Engineer: The target is the CRISPR-associated endoribonuclease Cas2 from Verrucomicrobiota, possibly just one domain, and the binder is a nanobody.

Target sequence: MLTIVAYDIADPKRLRAVAKACEDFGVRVQYSVFECRLEADRFDDFWIELQGIIEPKEDRLVAYRVCAACARGIQTAGCMVCSEKAVAYVL

Starting nanobody: DVQLVESGGGLVHPGGSLRLSCAASGRISSFSTVGWFRQAPGKDREFVAAILIRIDFTYYADSVQGRFTISRDNDKNSVYLQMNSLKPEDTAVYYCAALPRPRYGEREEYYDYWGRGTQVTVSS

Computed backbone of the complex, before any changes:
């Protein structure tokens, strides 16, 4: 099952922690957006972890489940992961 | 059923170093968050440092940033606090704390399990 996880985190330390957690469970497609292909129970564990990291009063976190038909229709353009500042390279 | 035991406290001169250890009767790796707090005489208990175990993410109170390092050893089921460049203001009872889920934060109310503390005294 494909799930798109996106976040907007106010604090730099929490942002680093969220990003680090996301990198273990998905592929970065934008600075704060990941594509996750996980079984339901693995996703639930990941989601619990993210909720433990964020500050609900300041941060946003969202997950969109994408059906298989809609996933086949995803379009992209440009660099999927850009390395101009300080980002790990996707090989 | 989990017991946390701190060790490594003692008396040290200003500028010196100490390494505190926190051992759990269960496996410390089964906790998701481990932190250190301290309480100086006549003051409230305050946050020092914490580690989110699964992602190996560490963070520190501003007062100790750059001087203290929290770490863990998977093989030894222990979490450590390396304290360098110690100051008299670091004098306190140091407590290890833990919880079974990941939680970023400095509030002591987040932590379910607490050790009994180990005394650190920085004095000439």
């Amino acid at each position: 099952m494909l799930t798109i996880v996106a976040y907007d985190i106010a604090d730099p330390k929490r942002l680093r922690a969220v990003a680090k957690a996301c990198e273990d469970f998905g592929v970065r497609v934008q600075y704060s957006v990941f594509e996750c292909r996980l079984e339901a129970d693995r996703f639930d564990d990941f989601w619990i972890e993210l909720q433990g990291i964020i500050e609900p009063k300041e941060d946003r976190l969202v997950a969109y489940r994408v059906c298989a038909a809609c996933a086949r229709g995803i379009q992209t353009a440009g660099c999927m992961v850009c390395s101009e500042k300080a980002v790990a390279y996707v090989l | 059923d989990v017991q946390l035991v701190e060790s490594g406290g003692g008396l040290v001169h200003p500028g010196g170093s100490l390494r505190l250890s926190c051992a759990a009767s269960g496996r410390i790796s089964s906790f998701s968050t481990v932190g250190w707090f301290r309480q100086a005489p006549g003051k409230d208990r305050e946050f020092v440092a914490a580690i989110l175990i699964r992602i190996d993410f560490t963070y520190y109170a501003d007062s100790v940033q750059g001087r203290f390092t929290i770490s863990r050893d998977n093989d030894k089921n222990s979490v450590y606090l390396q304290m360098n460049s110690l100051k008299p203001e670091d004098t306190a009872v140091y407590y290890c704390a833990a919880l079974p889920r990941p939680r970023y934060g400095e509030r002591e109310e987040y932590y379910d399990y607490w050790g009994r503390g180990t005394q650190v005294t920085v004095s000439s």

Where is the site?

Analyst: It lies on helices, numbering each chain sequentially rather than by an antibody scheme. The target offers basic K13, R14, R16 and K20, acidic D24 and E49, small A17, A21 and G52, and hydrophobic F25, I48 and I53. Every structure and binding verdict here comes from computation, not experiment.

Engineer: The first candidate has T33→N in CDR1, with L99→R and R107→P in CDR3. None of the old residues touches the target steadily. What happens?

Analyst: Predicted affinity decreases sharply, and no reliable pose emerges. Direct contacts don't explain this, though proline or a relocated charge might reshape CDR3.

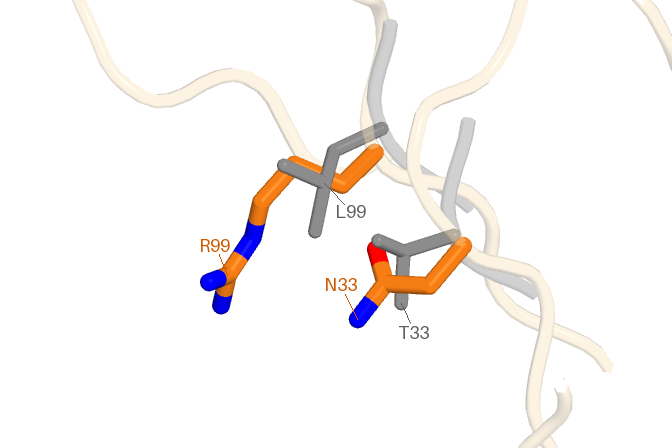
L99→R and T33→N on the parent's pose, with old side chains gray, new ones orange and no target residue (blue in close-ups) near enough to draw. The close-ups each come from a single predicted structure, whose polar contacts are dashed; the description keeps to bonds found in a majority of the models.

Engineer: What about I55→L and F57→Y in CDR2? I55 rests against target A17, K20 and A21 and makes a backbone hydrogen bond to K20. F57 lies against R16 and A17.

Analyst: The modelled interface deteriorates badly, leaving the binder's position uncertain. Both edits are conservative, so the fit around the target's alanines may be sensitive to altered branching or an added hydroxyl.

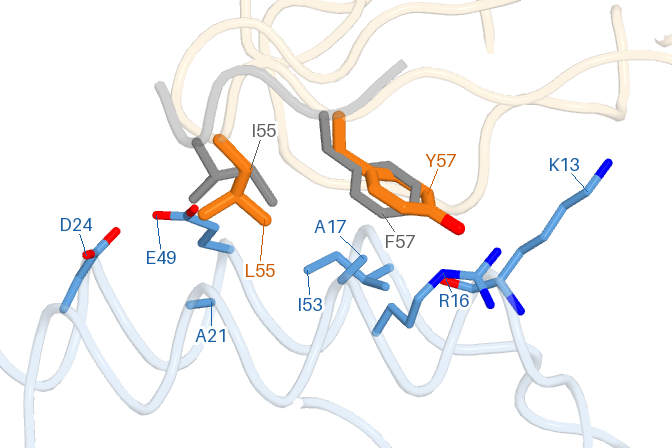
I55→L and F57→Y near target R16, A17 and A21.

Engineer: Next is R54→Q in CDR2, with P102→I and R103→G in CDR3. R54 contacts target F25 and forms salt bridges with D24 and E49. P102 touches E49, and R103 grazes G52.

Analyst: This is expected to reduce affinity greatly, and new contacts can't be assigned. Neutral glutamine cannot form salt bridges, while losing proline and gaining glycine could loosen CDR3.

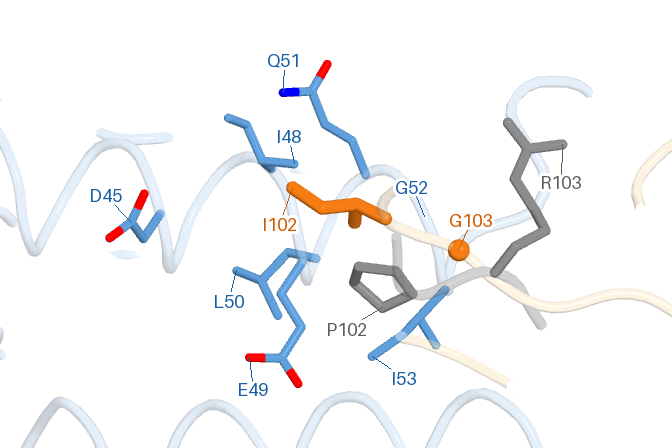
P102→I and R103→G near target I48, E49 and G52.

Engineer: And L52→E, R54→I and P102→L? The binder's L52, in CDR2, leans on target I53, while R54 and P102 both meet E49.

Analyst: The candidate is far inferior by the score, with no trustworthy pose. Removing a positive charge and adding a negative one probably suits the acidic patch poorly.

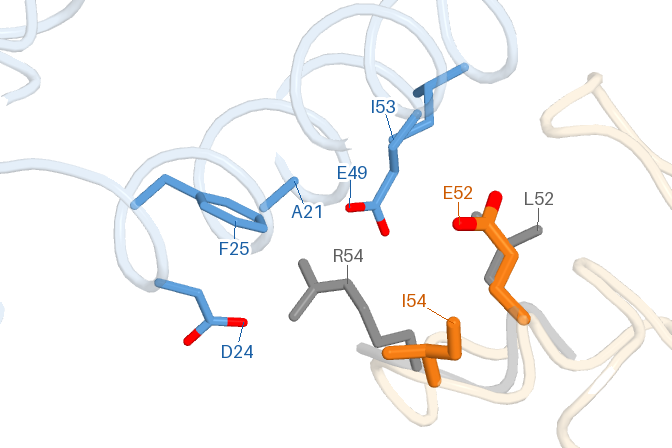
R54→I and L52→E near target D24, E49 and I53.

Engineer: How about I55→Q and R103→H, at the residues touching target A21 and G52 respectively?

Analyst: Predicted affinity decreases steeply, and the binder has no dependable placement. A polar amide may cover the alanines poorly, though histidine's share is unknown.

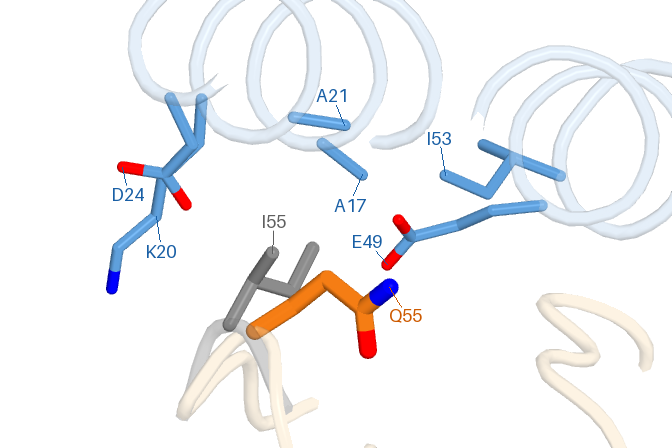
I55→Q near target A17, K20 and A21.

Engineer: Suppose we take L52→V, R54→N and P102→H, changing the contacts with target I53, D24 and E49.

Analyst: The modelled interface deteriorates severely, and the pose is unresolved. Asparagine lacks arginine's reach and charge. All three R54 replacements remove the positive charge, which suggests it matters, but each comes with other edits.

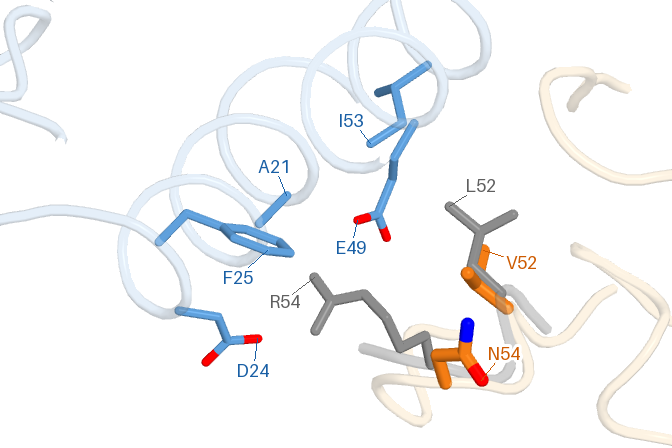
R54→N and L52→V near target D24, F25, E49 and I53.

Engineer: Now D56→E, F57→Y and Y104→N. D56 in CDR2 makes a backbone hydrogen bond to target K20, and F57 covers R16 and A17. Y104 in CDR3 nestles against K13, R14 and I53, its backbone bonded to that of G52.

Analyst: A large decrease in affinity is predicted, without a credible pose. Asparagine keeps the backbone groups but probably cannot replace the ring's broad contact.

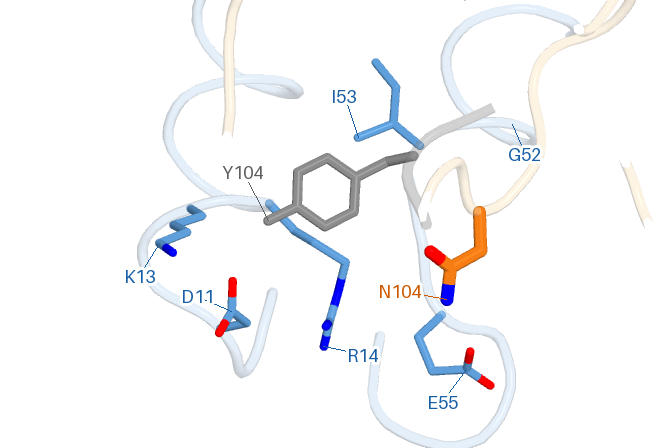
Y104→N near target K13, R14, G52 and I53.

Engineer: What of F57→R, R103→H and Y104→Q? That changes both rings beside the target's basic residues, plus the light contact with G52.

Analyst: By the score it is much inferior, and its placement is unclear. Aromatic rings can lie along lysine and arginine side chains, whereas a new arginine may be repelled there.

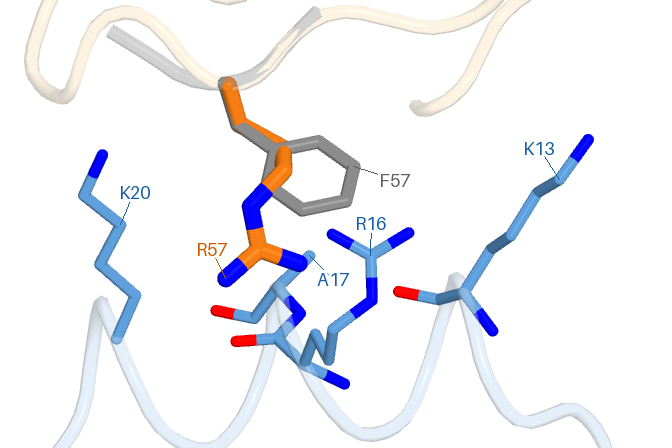
F57→R near target K13, R16, A17 and K20.

Engineer: Then D56→E and F57→A, where the old residues meet target K20, R16 and A17?

Analyst: The pair is expected to reduce affinity substantially, and yields no reliable pose. Glutamate preserves the charge, so the missing ring is a plausible cause, although the longer acid could also disturb the loop.

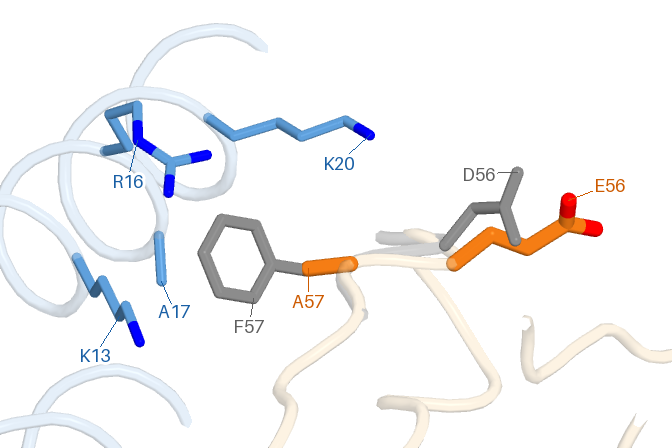
F57→A and D56→E near target R16, A17 and K20.

Engineer: Consider I55→Y, P102→L and Y104→L, altering contacts with target A21, E49 and R14, among others.

Analyst: The modelled interface deteriorates greatly, with no contacts to trust. Tyrosine may crowd the alanines, and the leucines offer neither proline's rigidity nor a flat ring. Hydrophobic character alone seems insufficient.

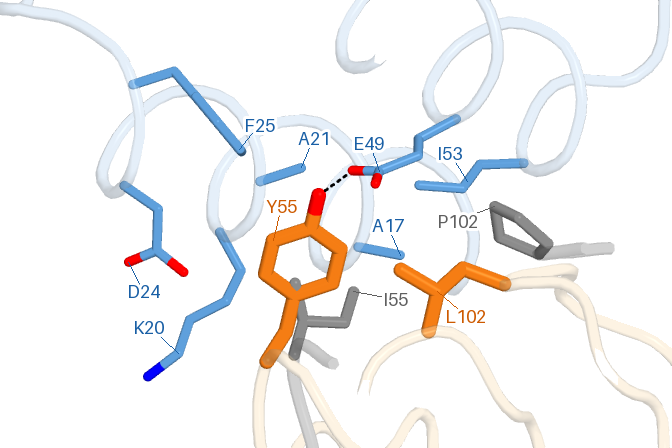
I55→Y and P102→L near target A17, A21 and E49.

Engineer: What do F57→D and R103→M do? F57 sits on target R16 and A17, and R103 just brushes G52.

Analyst: Predicted affinity decreases heavily, and the pose is uncertain. Aspartate might attract R16, but it gives up the nonpolar surface over A17. Its effect can't be separated from methionine's.

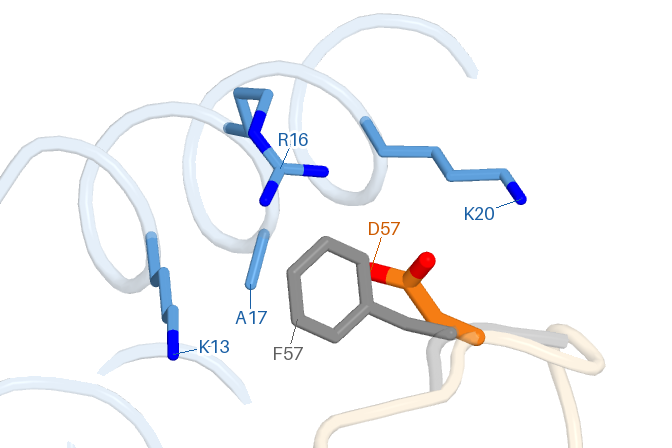
F57→D near target R16 and A17.

Engineer: Next come R103→K and Y110→D in CDR3. R103 skims target G52, and Y110 has no lasting contact.

Analyst: Predicted affinity increases, so this becomes the parent sequence. K103 still only skims G52, and D110 makes no steady contact. The gains are in the framework, where Y60 makes a backbone hydrogen bond to target K13 and D62 forms a salt bridge with it. The edits may shift how the nanobody sits, but neither can be credited alone.

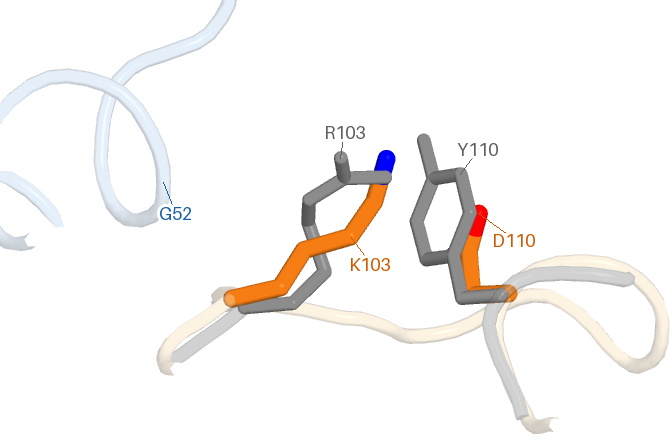
R103→K and Y110→D, with target G52.

Engineer: On that parent, what about I55→M and F57→M, whose old side chains share target A17?

Analyst: The candidate is markedly inferior by the score and has no convincing pose. Methionine is nonpolar but flexible, and may lack the defined shapes of isoleucine and phenylalanine.

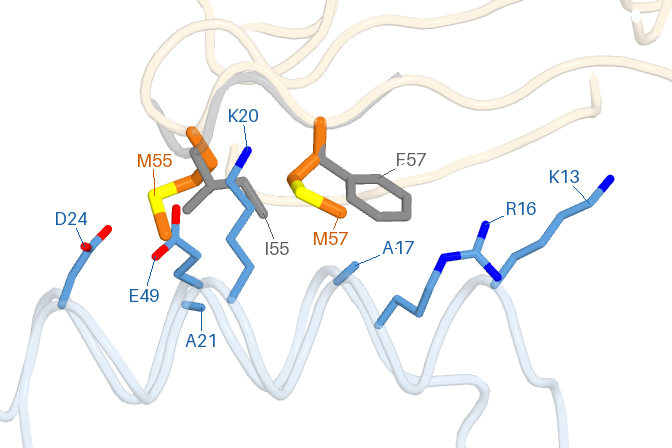
I55→M and F57→M near target R16, A17, K20 and A21.

Engineer: And L52→G, F57→L and K103→Q? The old residues touch target I53, the R16 and A17 pair, and marginally G52.

Analyst: These are expected to reduce affinity sharply, and the binder's placement is in doubt. Glycine removes a side chain and leucine shrinks another, which could leave CDR2 less rigid and less snug.

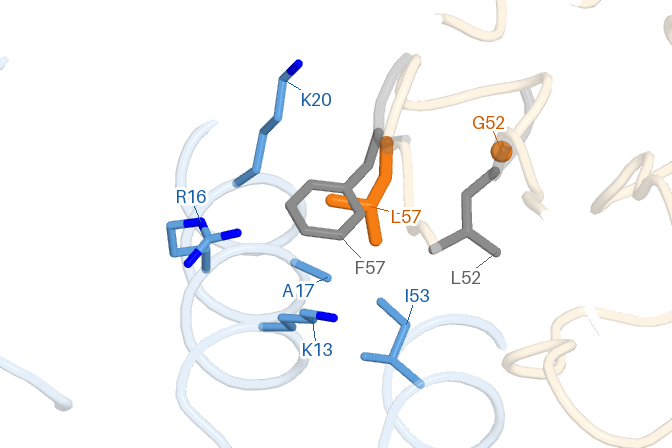
F57→L and L52→G near target R16, A17 and I53.

Engineer: How do I55→K and D56→L fare? Both old residues have backbone hydrogen bonds to target K20.

Analyst: The modelled interface deteriorates drastically, with no dependable pose. Adding a positive charge and removing a negative one beside K20 is probably unfavorable, and lysine is a poor match for the alanines.

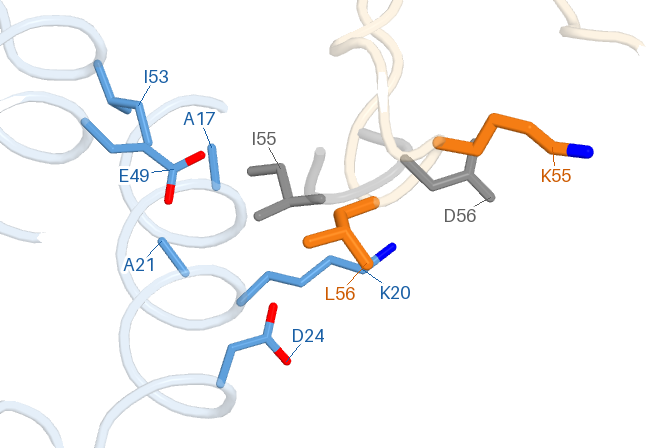
I55→K and D56→L near target A17, K20 and A21.

Engineer: Take L52→M with Y104→N. Both old side chains contact target I53.

Analyst: Affinity is predicted to decrease greatly, and no pose is reliable. Asparagine, glutamine and leucine at 104 all accompany large losses, consistent with a need for the ring, though none is tested alone.

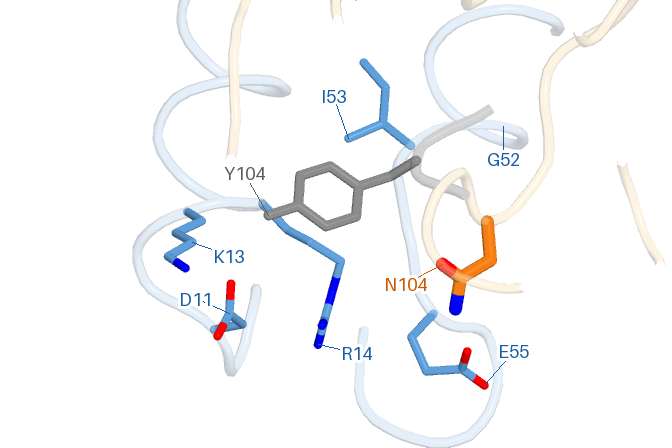
Y104→N beside target K13, R14 and I53.

Engineer: What about the binder's own I53→L in CDR2, with L99→I and E109→S in CDR3? None has a steady target contact.

Analyst: The modelled interface improves, and these edits join the parent sequence. The new residues make no steady contact either, but P102 now reaches target I48 and Y104 reaches A17. The edits may reposition CDR3, though which one matters is unresolved.

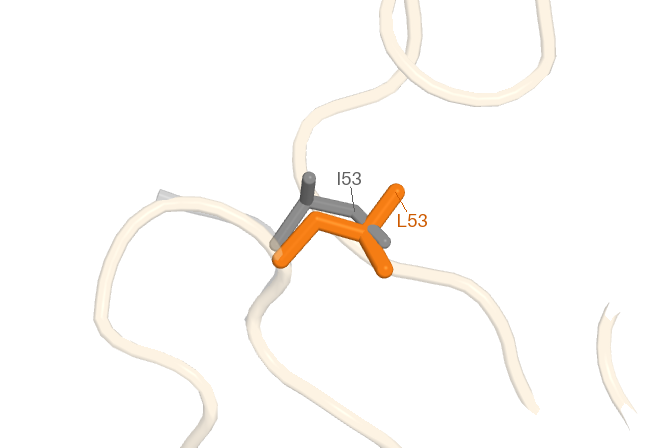
The binder's I53→L, with no target residue close enough to draw.

Engineer: And D56→Y with K103→R? D56 has its backbone bond to target K20, and K103 lightly touches G52.

Analyst: Predicted affinity decreases, though less severely than in the other losses, and the parent sequence stays. Y56 keeps the bond and R103 keeps the light touch, but Y104 loses target A17. The backbone bond evidently doesn't require aspartate, so the cost may come from lost charge near K20 or a shift in CDR3.

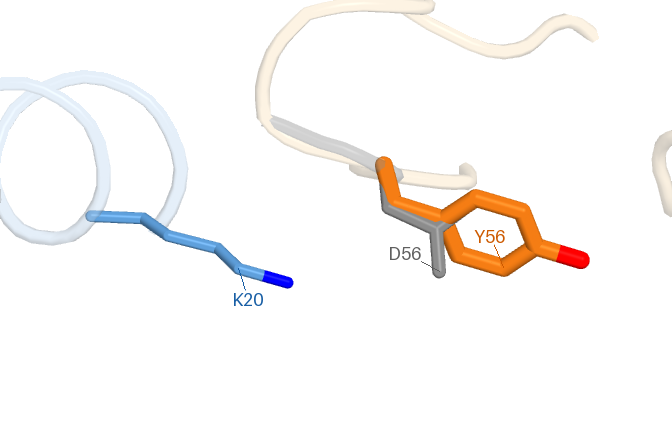
D56→Y beside target K20.

Engineer: Which design is best overall?

Analyst: The one carrying I53→L, L99→I, R103→K, E109→S and Y110→D. It is far superior to the start by the score, and its interface is predicted with confidence.

Final nanobody: DVQLVESGGGLVHPGGSLRLSCAASGRISSFSTVGWFRQAPGKDREFVAAILLRIDFTYYADSVQGRFTISRDNDKNSVYLQMNSLKPEDTAVYYCAAIPRPKYGERESDYDYWGRGTQVTVSS

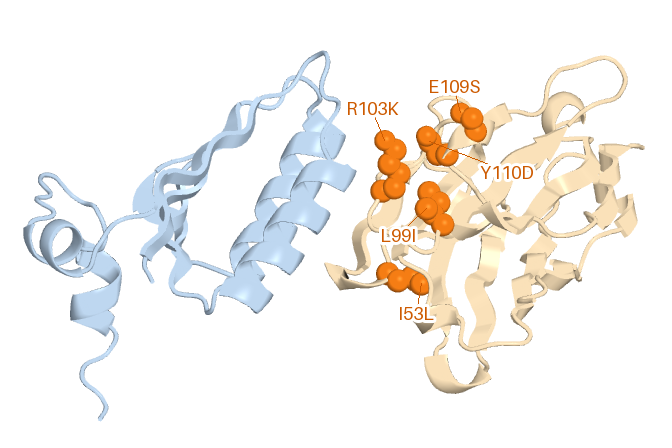
The final complex, with the target pale blue, the binder pale orange and side chains that differ from the start as orange spheres.

Engineer: So what does this target want from a binder?

Analyst: The predictions favor a long, positive R54 spanning target D24 and E49 beside F25, a branched nonpolar I55 on A17 and A21, and an aromatic F57 over R16 and A17. Backbone bonds at binder positions 55 and 56 hold K20, while framework Y60 and acidic D62 engage K13. In CDR3, they favor compact P102 against target I48 and E49, and aromatic Y104 against R14, A17 and I53, with its backbone bonded to G52.

They argue against removing R54's charge, trading away the rings or adding positive charge beside R16 and K20. Even conservative edits in the contacting core accompany large predicted losses, while the gains come from residues with little or no contact, though not every such edit helps. Since all edits come in groups, each preference for a single position remains an inference.